# Nanobody substitutions against an Aeromonas DUF3850 protein

The target was a DUF3850 domain-containing protein from Aeromonas.

Target sequence: MIHELKIAPCYFSAVESGEKTFEIRDNRDRGFQKGDLVVLKEYDRKVPIESFRFTGKQITKVITYVTNYEQQPGFVVFAMADPDQISKEHAV

Starting nanobody, numbered sequentially: QVQLQESGGGLVQAGGSLRLSCAASGSNVSSYVVGWYRQAPGKQRELVAVIARRYTAYADSVKGRFTISRDNAKNTVYLQMDSLRPEDTAVYYCNANDRRVGSVAYWGQGTQVTVSS

Modelled complex:
Amino acid sequence: MIHELKIAPCYFSAVESGEKTFEIRDNRDRGFQKGDLVVLKEYDRKVPIESFRFTGKQITKVITYVTNYEQQPGFVVFAMADPDQISKEHAV
Amino acid sequence: QVQLQESGGGLVQAGGSLRLSCAASGSNVSSYVVGWYRQAPGKQRELVAVIARRYTAYADSVKGRFTISRDNAKNTVYLQMDSLRPEDTAVYYCNANDRRVGSVAYWGQGTQVTVSS
Repeated sequence: MIHELKIAPCYFSAVESGEKTFEIRDNRDRGFQKGDLVVLKEYDRKVPIESFRFTGKQITKVITYVTNYEQQPGFVVFAMADPDQISKEHAV
Repeated sequence: QVQLQESGGGLVQAGGSLRLSCAASGSNVSSYVVGWYRQAPGKQRELVAVIARRYTAYADSVKGRFTISRDNAKNTVYLQMDSLRPEDTAVYYCNANDRRVGSVAYWGQGTQVTVSS
């Protein structure tokens, strides 16, 4: 349904530019599915004080495909796209 | 940059309805992904509904009871809340971020919703 995920600044930049259209994530307690919404929140683990690690930047994507082929147990790869490219009929 | 102002909160009996409004100014709300969050006392802020241009999504806890919508002419996003329960009691916030690029999220001030049994 709706997933809020932390993402390192280098990967956030790649998603923002359009180079990175996928994520590799532990799926044991999430249940990532096609049509789910993902909010990627930029999180800089190099900042010492945890309350400052969220930079305030975020980007919203919709999962378009999920596979666990050749992944470690419990992990998936999911593809994601801009919500603007998804019709209301197909997203719910 | 966009400024957001929530309204429509209040006290309502369980099973009742409220419609929250998130009025935007400074920019067109249609340029943003708008979410409704809620925070109950002692709990983490929870994302409950999201609208982008043609896409909507809901948290499982509110699916089928809450409806997010946008009126571009009024530059406003709504959260229609039906079949309200005491556990829906929270401060409700809207936020907005740019649809096409990562951006700092803009937040409203929040509106209190209280559902009595």

All structures and binding outcomes here were computed predictions, and none was measured in an assay.

## N97L

With N97L, predicted binding moved downward from the starting design, our initial template. Asn97, in the binder's CDR3, had rested against Gln58 on a target strand. The leucine variant could not be placed reliably, so its contacts were unknown, but its bulkier, forked tip may have fitted poorly there.

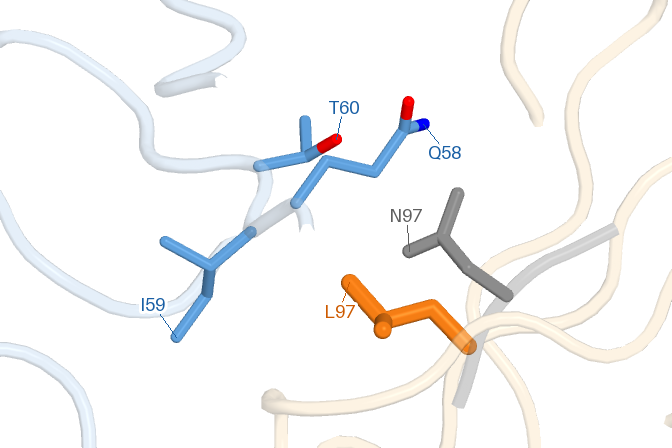
N97L beside target Gln58, Ile59 and Thr60, with the old side chain gray, the new one orange and the target's residues blue. Only one of the repeated predictions is pictured each time, with dashes for its possible hydrogen bonds; only those that persist from model to model count as bonds in the text.

## R54E

Given R54E, the design was expected to bind about as well as the template, which stayed in place. Arg54 in CDR2 had hydrogen-bonded to the backbone of target Asp84. Reversing the charge left no trustworthy pose, so I would read little into the tie.

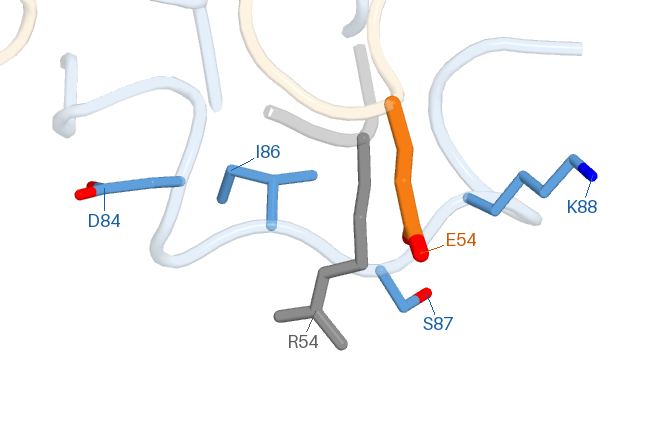
R54E with target Asp84, Ile86, Ser87 and Lys88.

## Y55F+A57G

When Y55F+A57G was applied, modelled binding weakened. In CDR2, Tyr55 had hydrogen-bonded to the target's Gly35 backbone and lain against its Leu37 and Val62, while Ala57 met target Ile2 and Leu37. The pair removed a hydroxyl and a methyl group, and either loss could have mattered. The new pose was uncertain.

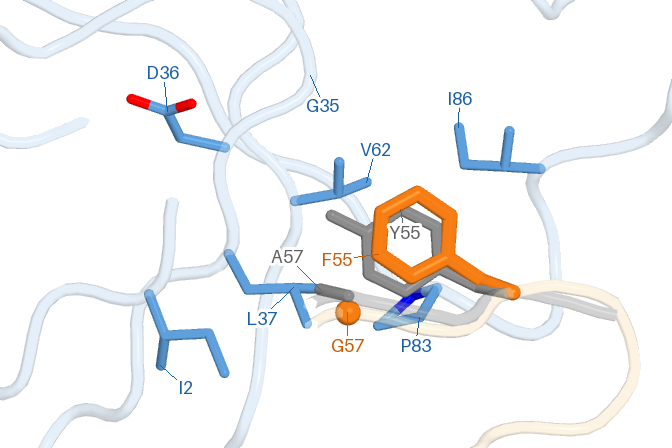
Y55F+A57G near target Ile2, Gly35, Leu37 and Val62.

## N95D

The predicted effect of N95D on binding was unfavorable. Asn95 in CDR3 had only grazed target Gln58, and the variant had no dependable placement. So slight a contact explained little, although a charge may be costly in a partly enclosed spot.

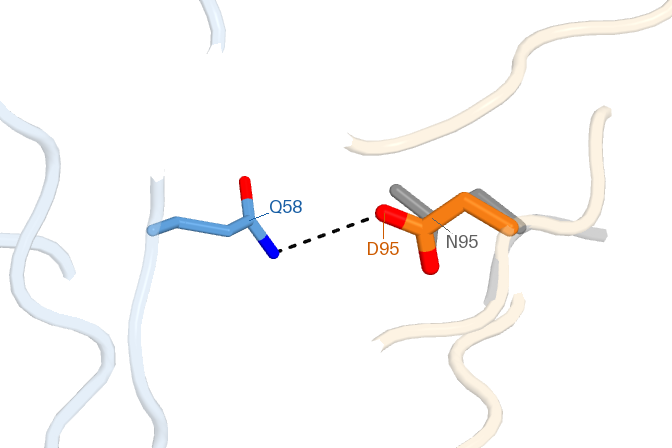
N95D beside target Gln58.

## Y55A+Y58Q

Y55A+Y58Q decreased the binder's predicted affinity. Alanine gave up the reach of Tyr55 toward target Gly35, Leu37 and Val62, while the binder's Tyr58 had merely brushed target Met1 and Ile2. With two CDR2 rings gone and the pose unresolved, I could not divide the blame.

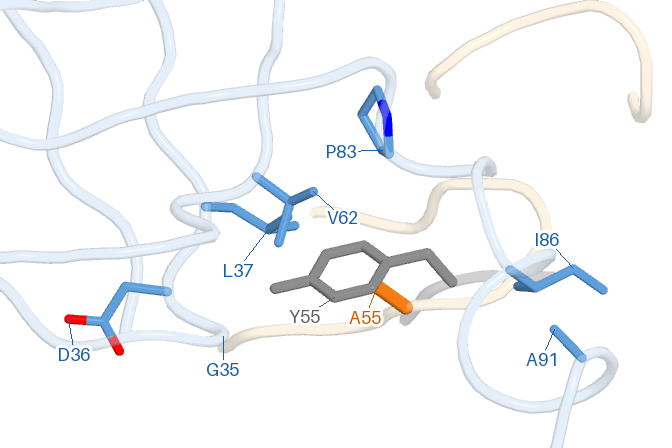
Y55A with target Gly35, Leu37, Val62 and Pro83.

## S103V

For S103V, the computed shift in binding was downward. Ser103 in CDR3 had paired backbone to backbone with target Gln58. Valine could in principle keep that bond, so its branching or lack of a polar group may have been the trouble, but no reliable pose was available to check.

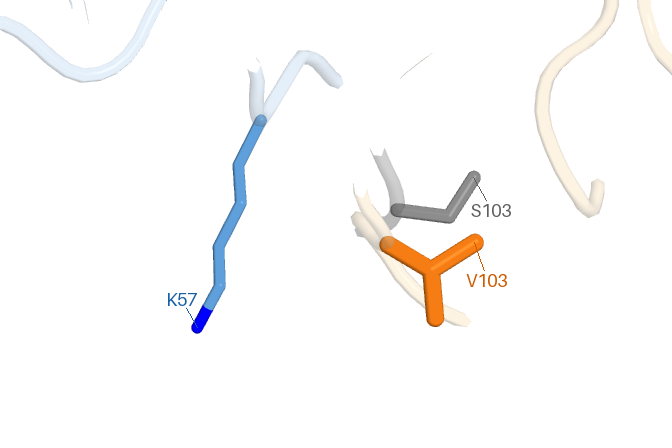
S103V beside target Lys57.

## Y55W+S103Q

The Y55W+S103Q design was expected to fall short of the template. It enlarged both the CDR2 ring lying against target Leu37 and Val62 and the CDR3 residue paired with target Gln58. Crowding at either was conceivable, though the arrangement of the complex remained uncertain.

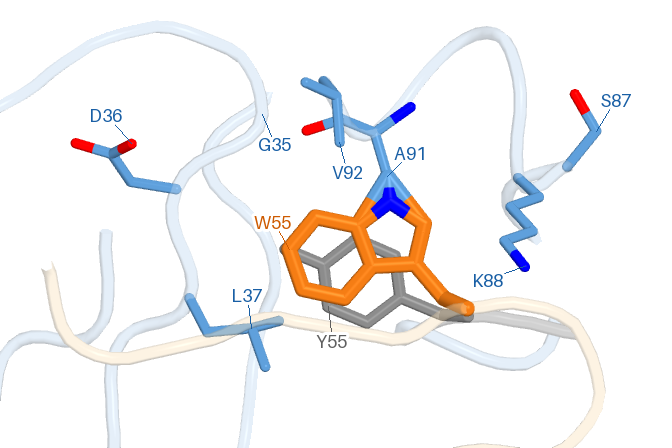
Y55W with target Gly35, Asp36, Leu37 and Ala91.

## G102R

On applying G102R, the predicted association weakened. The backbone of Gly102 in CDR3 had hydrogen-bonded to Glu16 on a target helix. Arginine might seem a natural partner for that acid, but the variant found no convincing position on the target.

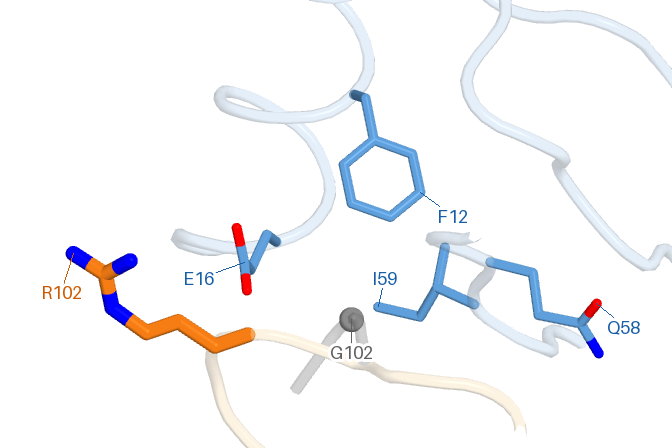
G102R, laid onto the earlier design's pose, with target Phe12, Glu16, Gln58 and Ile59.

## G102F

G102F also had an unfavorable effect on modelled binding, and left the fate of the bond to target Glu16 unknown. Since both a charged and an aromatic replacement lost ground, I suspected that this part of CDR3 needed glycine's small size or backbone freedom.

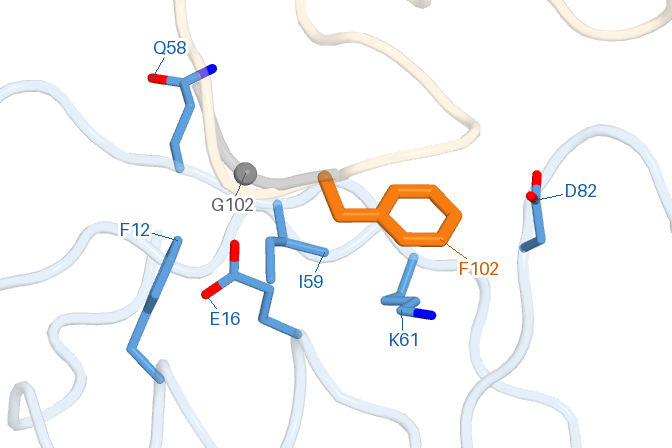
G102F near target Phe12, Glu16, Gln58 and Ile59.

## N97D+R99T

N97D+R99T lowered the computed affinity. It put an acid against target Gln58 and removed the binder's Arg99, which had formed a salt bridge with target Asp84. CDR3 thus became more negative near an acidic loop, but without a credible pose neither substitution could be singled out.

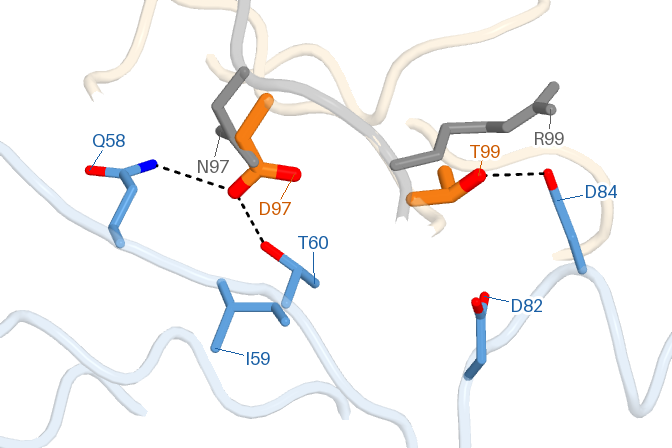
N97D+R99T with target Gln58, Thr60, Asp82 and Asp84.

## A57M

A57M sent predicted binding downward. The binder's Ala57 had sat against Ile2 and Leu37, both on target strands. Methionine matched their hydrophobic character but was perhaps too long for the space; its placement could not be established.

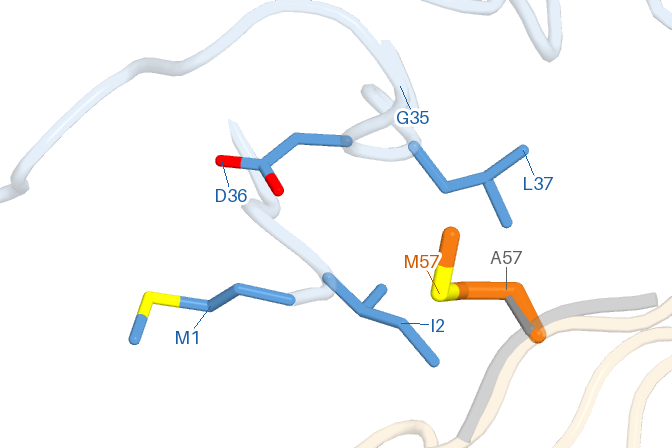
A57M with target Met1, Ile2 and Leu37.

## Y55R+Y58F

Given Y55R+Y58F, the design was expected to surpass the template, and it became the new one. Arg55 kept the tyrosine's contacts with target Leu37 and Val62, added Pro83, and hydrogen-bonded to the Pro83 backbone instead of Gly35. Arginine can lay its aliphatic stem along hydrophobic residues while its tip reaches a carbonyl. Phe58, like its predecessor, only skimmed target Met1 and Ile2.

The binder's framework also engaged, with Tyr37 hydrogen-bonding to target Lys41 and Leu47 reaching target Val39, while Gly102 lost its bond to target Glu16. This design alone could not separate the two substitutions.

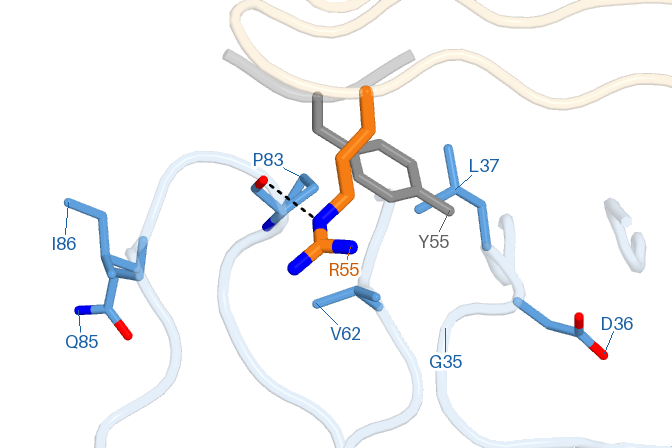
Y55R with target Gly35, Leu37, Val62 and Pro83.

## N97V

When N97V was applied, predicted binding strengthened greatly, and the substitution was carried forward. In the template, Asn97 had hydrogen-bonded to the backbone of target Gln58; valine simply nestled against that residue. The binder's Phe58 gained a backbone pairing with target Ile2, and its Ser103 met target Lys57.

Valine is compact and favors extended backbones, so it may have seated CDR3 better along the target strand. Leucine's earlier loss suggested that shape mattered beyond hydrophobicity, although that was on a different template.

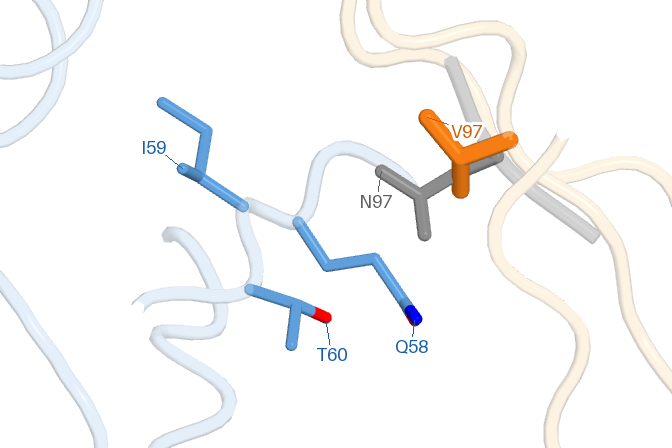
N97V beside target Gln58, Ile59 and Thr60.

## F58V+S103K

The computed effect of F58V+S103K on binding was strongly unfavorable. The binder's Val58 lost the backbone pairing with target Ile2. Ser103 had touched target Phe12 and Lys57 and hydrogen-bonded to Glu16; lysine lay against Phe12, Glu16 and Ile59 and kept the Gln58 pairing, but made no hydrogen bond to the acid.

Elsewhere, the binder's Arg99 lost a salt bridge to target Asp82, and its Arg54 and Val104 lost packing against target Asp84 and Lys57, respectively. Either substitution could have begun this wider loosening.

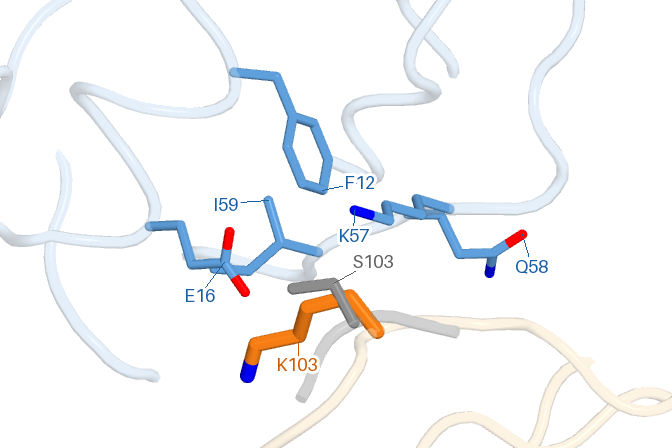
S103K with target Phe12, Glu16, Lys57, Gln58 and Ile59.

## R55Y

The reversion R55Y decreased predicted affinity. Tyrosine still covered target Leu37, Val62 and Pro83 and even reached Ala91, but its hydrogen bond returned from the Pro83 backbone to Gly35. The binder also lost hydrogen bonds from Tyr37 to target Lys41 and from Arg54 to target Asp84, and Val50 parted from target Ile2. This comparison isolated a benefit of Arg55, perhaps from anchoring CDR2 to the Pro83 loop.

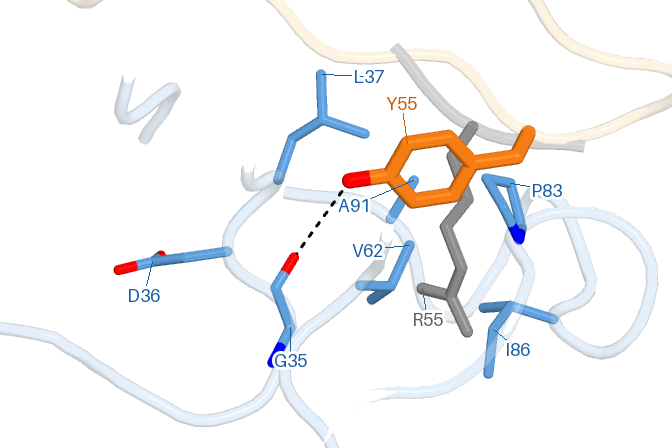
R55Y with target Gly35, Leu37, Val62, Pro83 and Ala91.

## F58L+V97A

With F58L+V97A, modelled binding moved downward. The binder's Leu58 lost the backbone pairing with target Ile2, as Val58 had, hinting that the ring helped position the chain. Ala97 still touched target Gln58, but Ser103 lost its contacts with target Phe12, Glu16 and Lys57. The smaller alanine may have supported CDR3 less well, though its share of the loss was unknown.

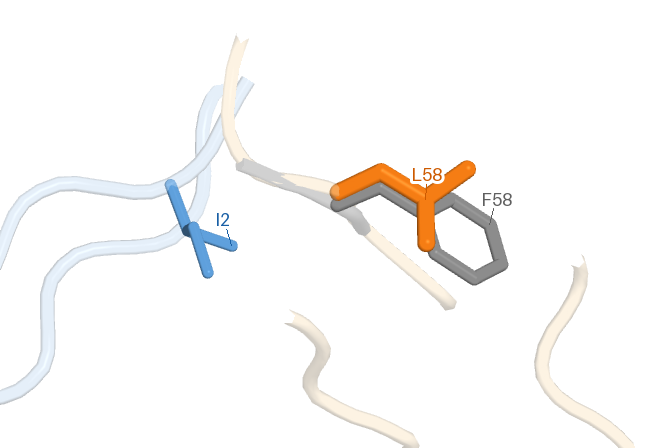
F58L beside target Ile2.

## A52S+S103N

The A52S+S103N design was expected to outperform the template, and both substitutions were kept. In CDR2, Ser52 retained alanine's contact with target Pro83 and added a hydrogen bond to Asp84. Asn103 preserved the serine's interactions with target Phe12, Glu16 and the Gln58 backbone, while trading Lys57 for Ile59; the binder's Val104 also left Lys57. Each placed a small, neutral hydrogen-bond donor by an acid, and either or both could have supplied the gain.

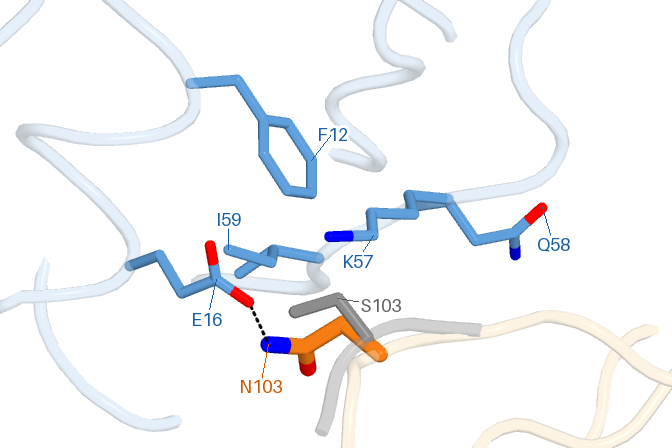
S103N with target Phe12, Glu16, Lys57, Gln58 and Ile59.

## R99Q

Once R99Q was applied, predicted binding strengthened, and this design became the template. Arg99 had formed salt bridges with target Asp82 and Asp84. Glutamine gave these up to lie against target Ile59 and Thr60 and hydrogen-bond to the Thr60 backbone. Exposed salt bridges often contribute little in water, and extending CDR3's hold along the strand was plausibly worth more.

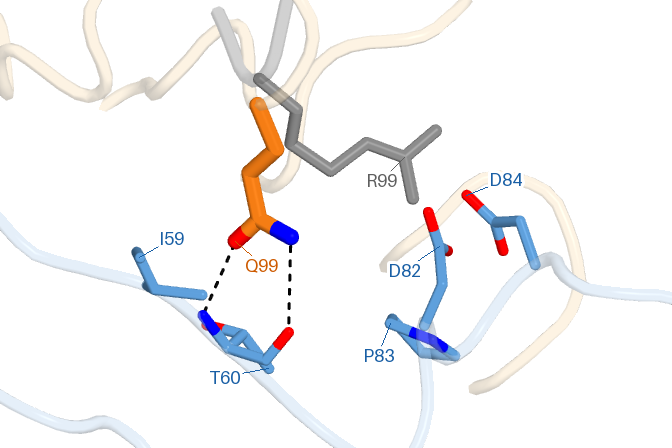
R99Q with target Ile59, Thr60, Asp82 and Asp84.

## The final design

The best design carried A52S+Y55R+Y58F+N97V+R99Q+S103N. It was predicted to bind far better than the starting nanobody, with a confidently modelled interface.

Final sequence: QVQLQESGGGLVQAGGSLRLSCAASGSNVSSYVVGWYRQAPGKQRELVAVISRRRTAFADSVKGRFTISRDNAKNTVYLQMDSLRPEDTAVYYCNAVDQRVGNVAYWGQGTQVTVSS

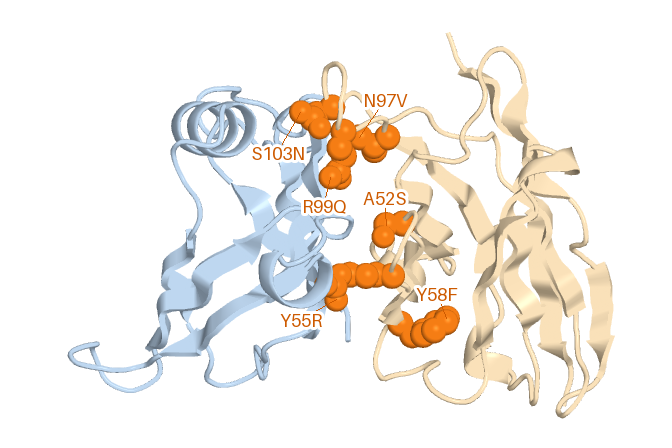
The whole final complex, with the target pale blue, the binder pale orange and the side chains that differ from the start as orange spheres.

## What this target wants from a binder

The predictions favored a CDR3 running along the target from Gly56 to Thr60, with binder residues 103 and 105 pairing through their backbones. Compact valine at 97 suited target Gln58, and neutral glutamine at 99 reached the Thr60 backbone. Position 103 did best with a short polar side chain, serine or asparagine, able to bond to target Glu16 beside Phe12.

The target's hydrophobic Ile2, Leu37 and Val39 were covered by the binder's Leu47, Val50 and small Ala57, with Phe58 pairing to the Ile2 backbone and framework Tyr37 bonding to target Lys41 and Gln58. At the target's Pro83–Asp84 loop, the models favored arginine at binder position 55, accompanied by hydrogen bonds from Ser52 and the backbones of Arg53 and Arg54.

On the starting template, the predictions argued against bulk at binder positions 57 and 102, aspartate at 95, leucine at 97 and valine at 103. Aliphatic residues at 58 and long ones at 103 also fared poorly, though only in paired substitutions. Overall, they favored close fit and backbone hydrogen bonds over simply matching the target's acids with positive charges.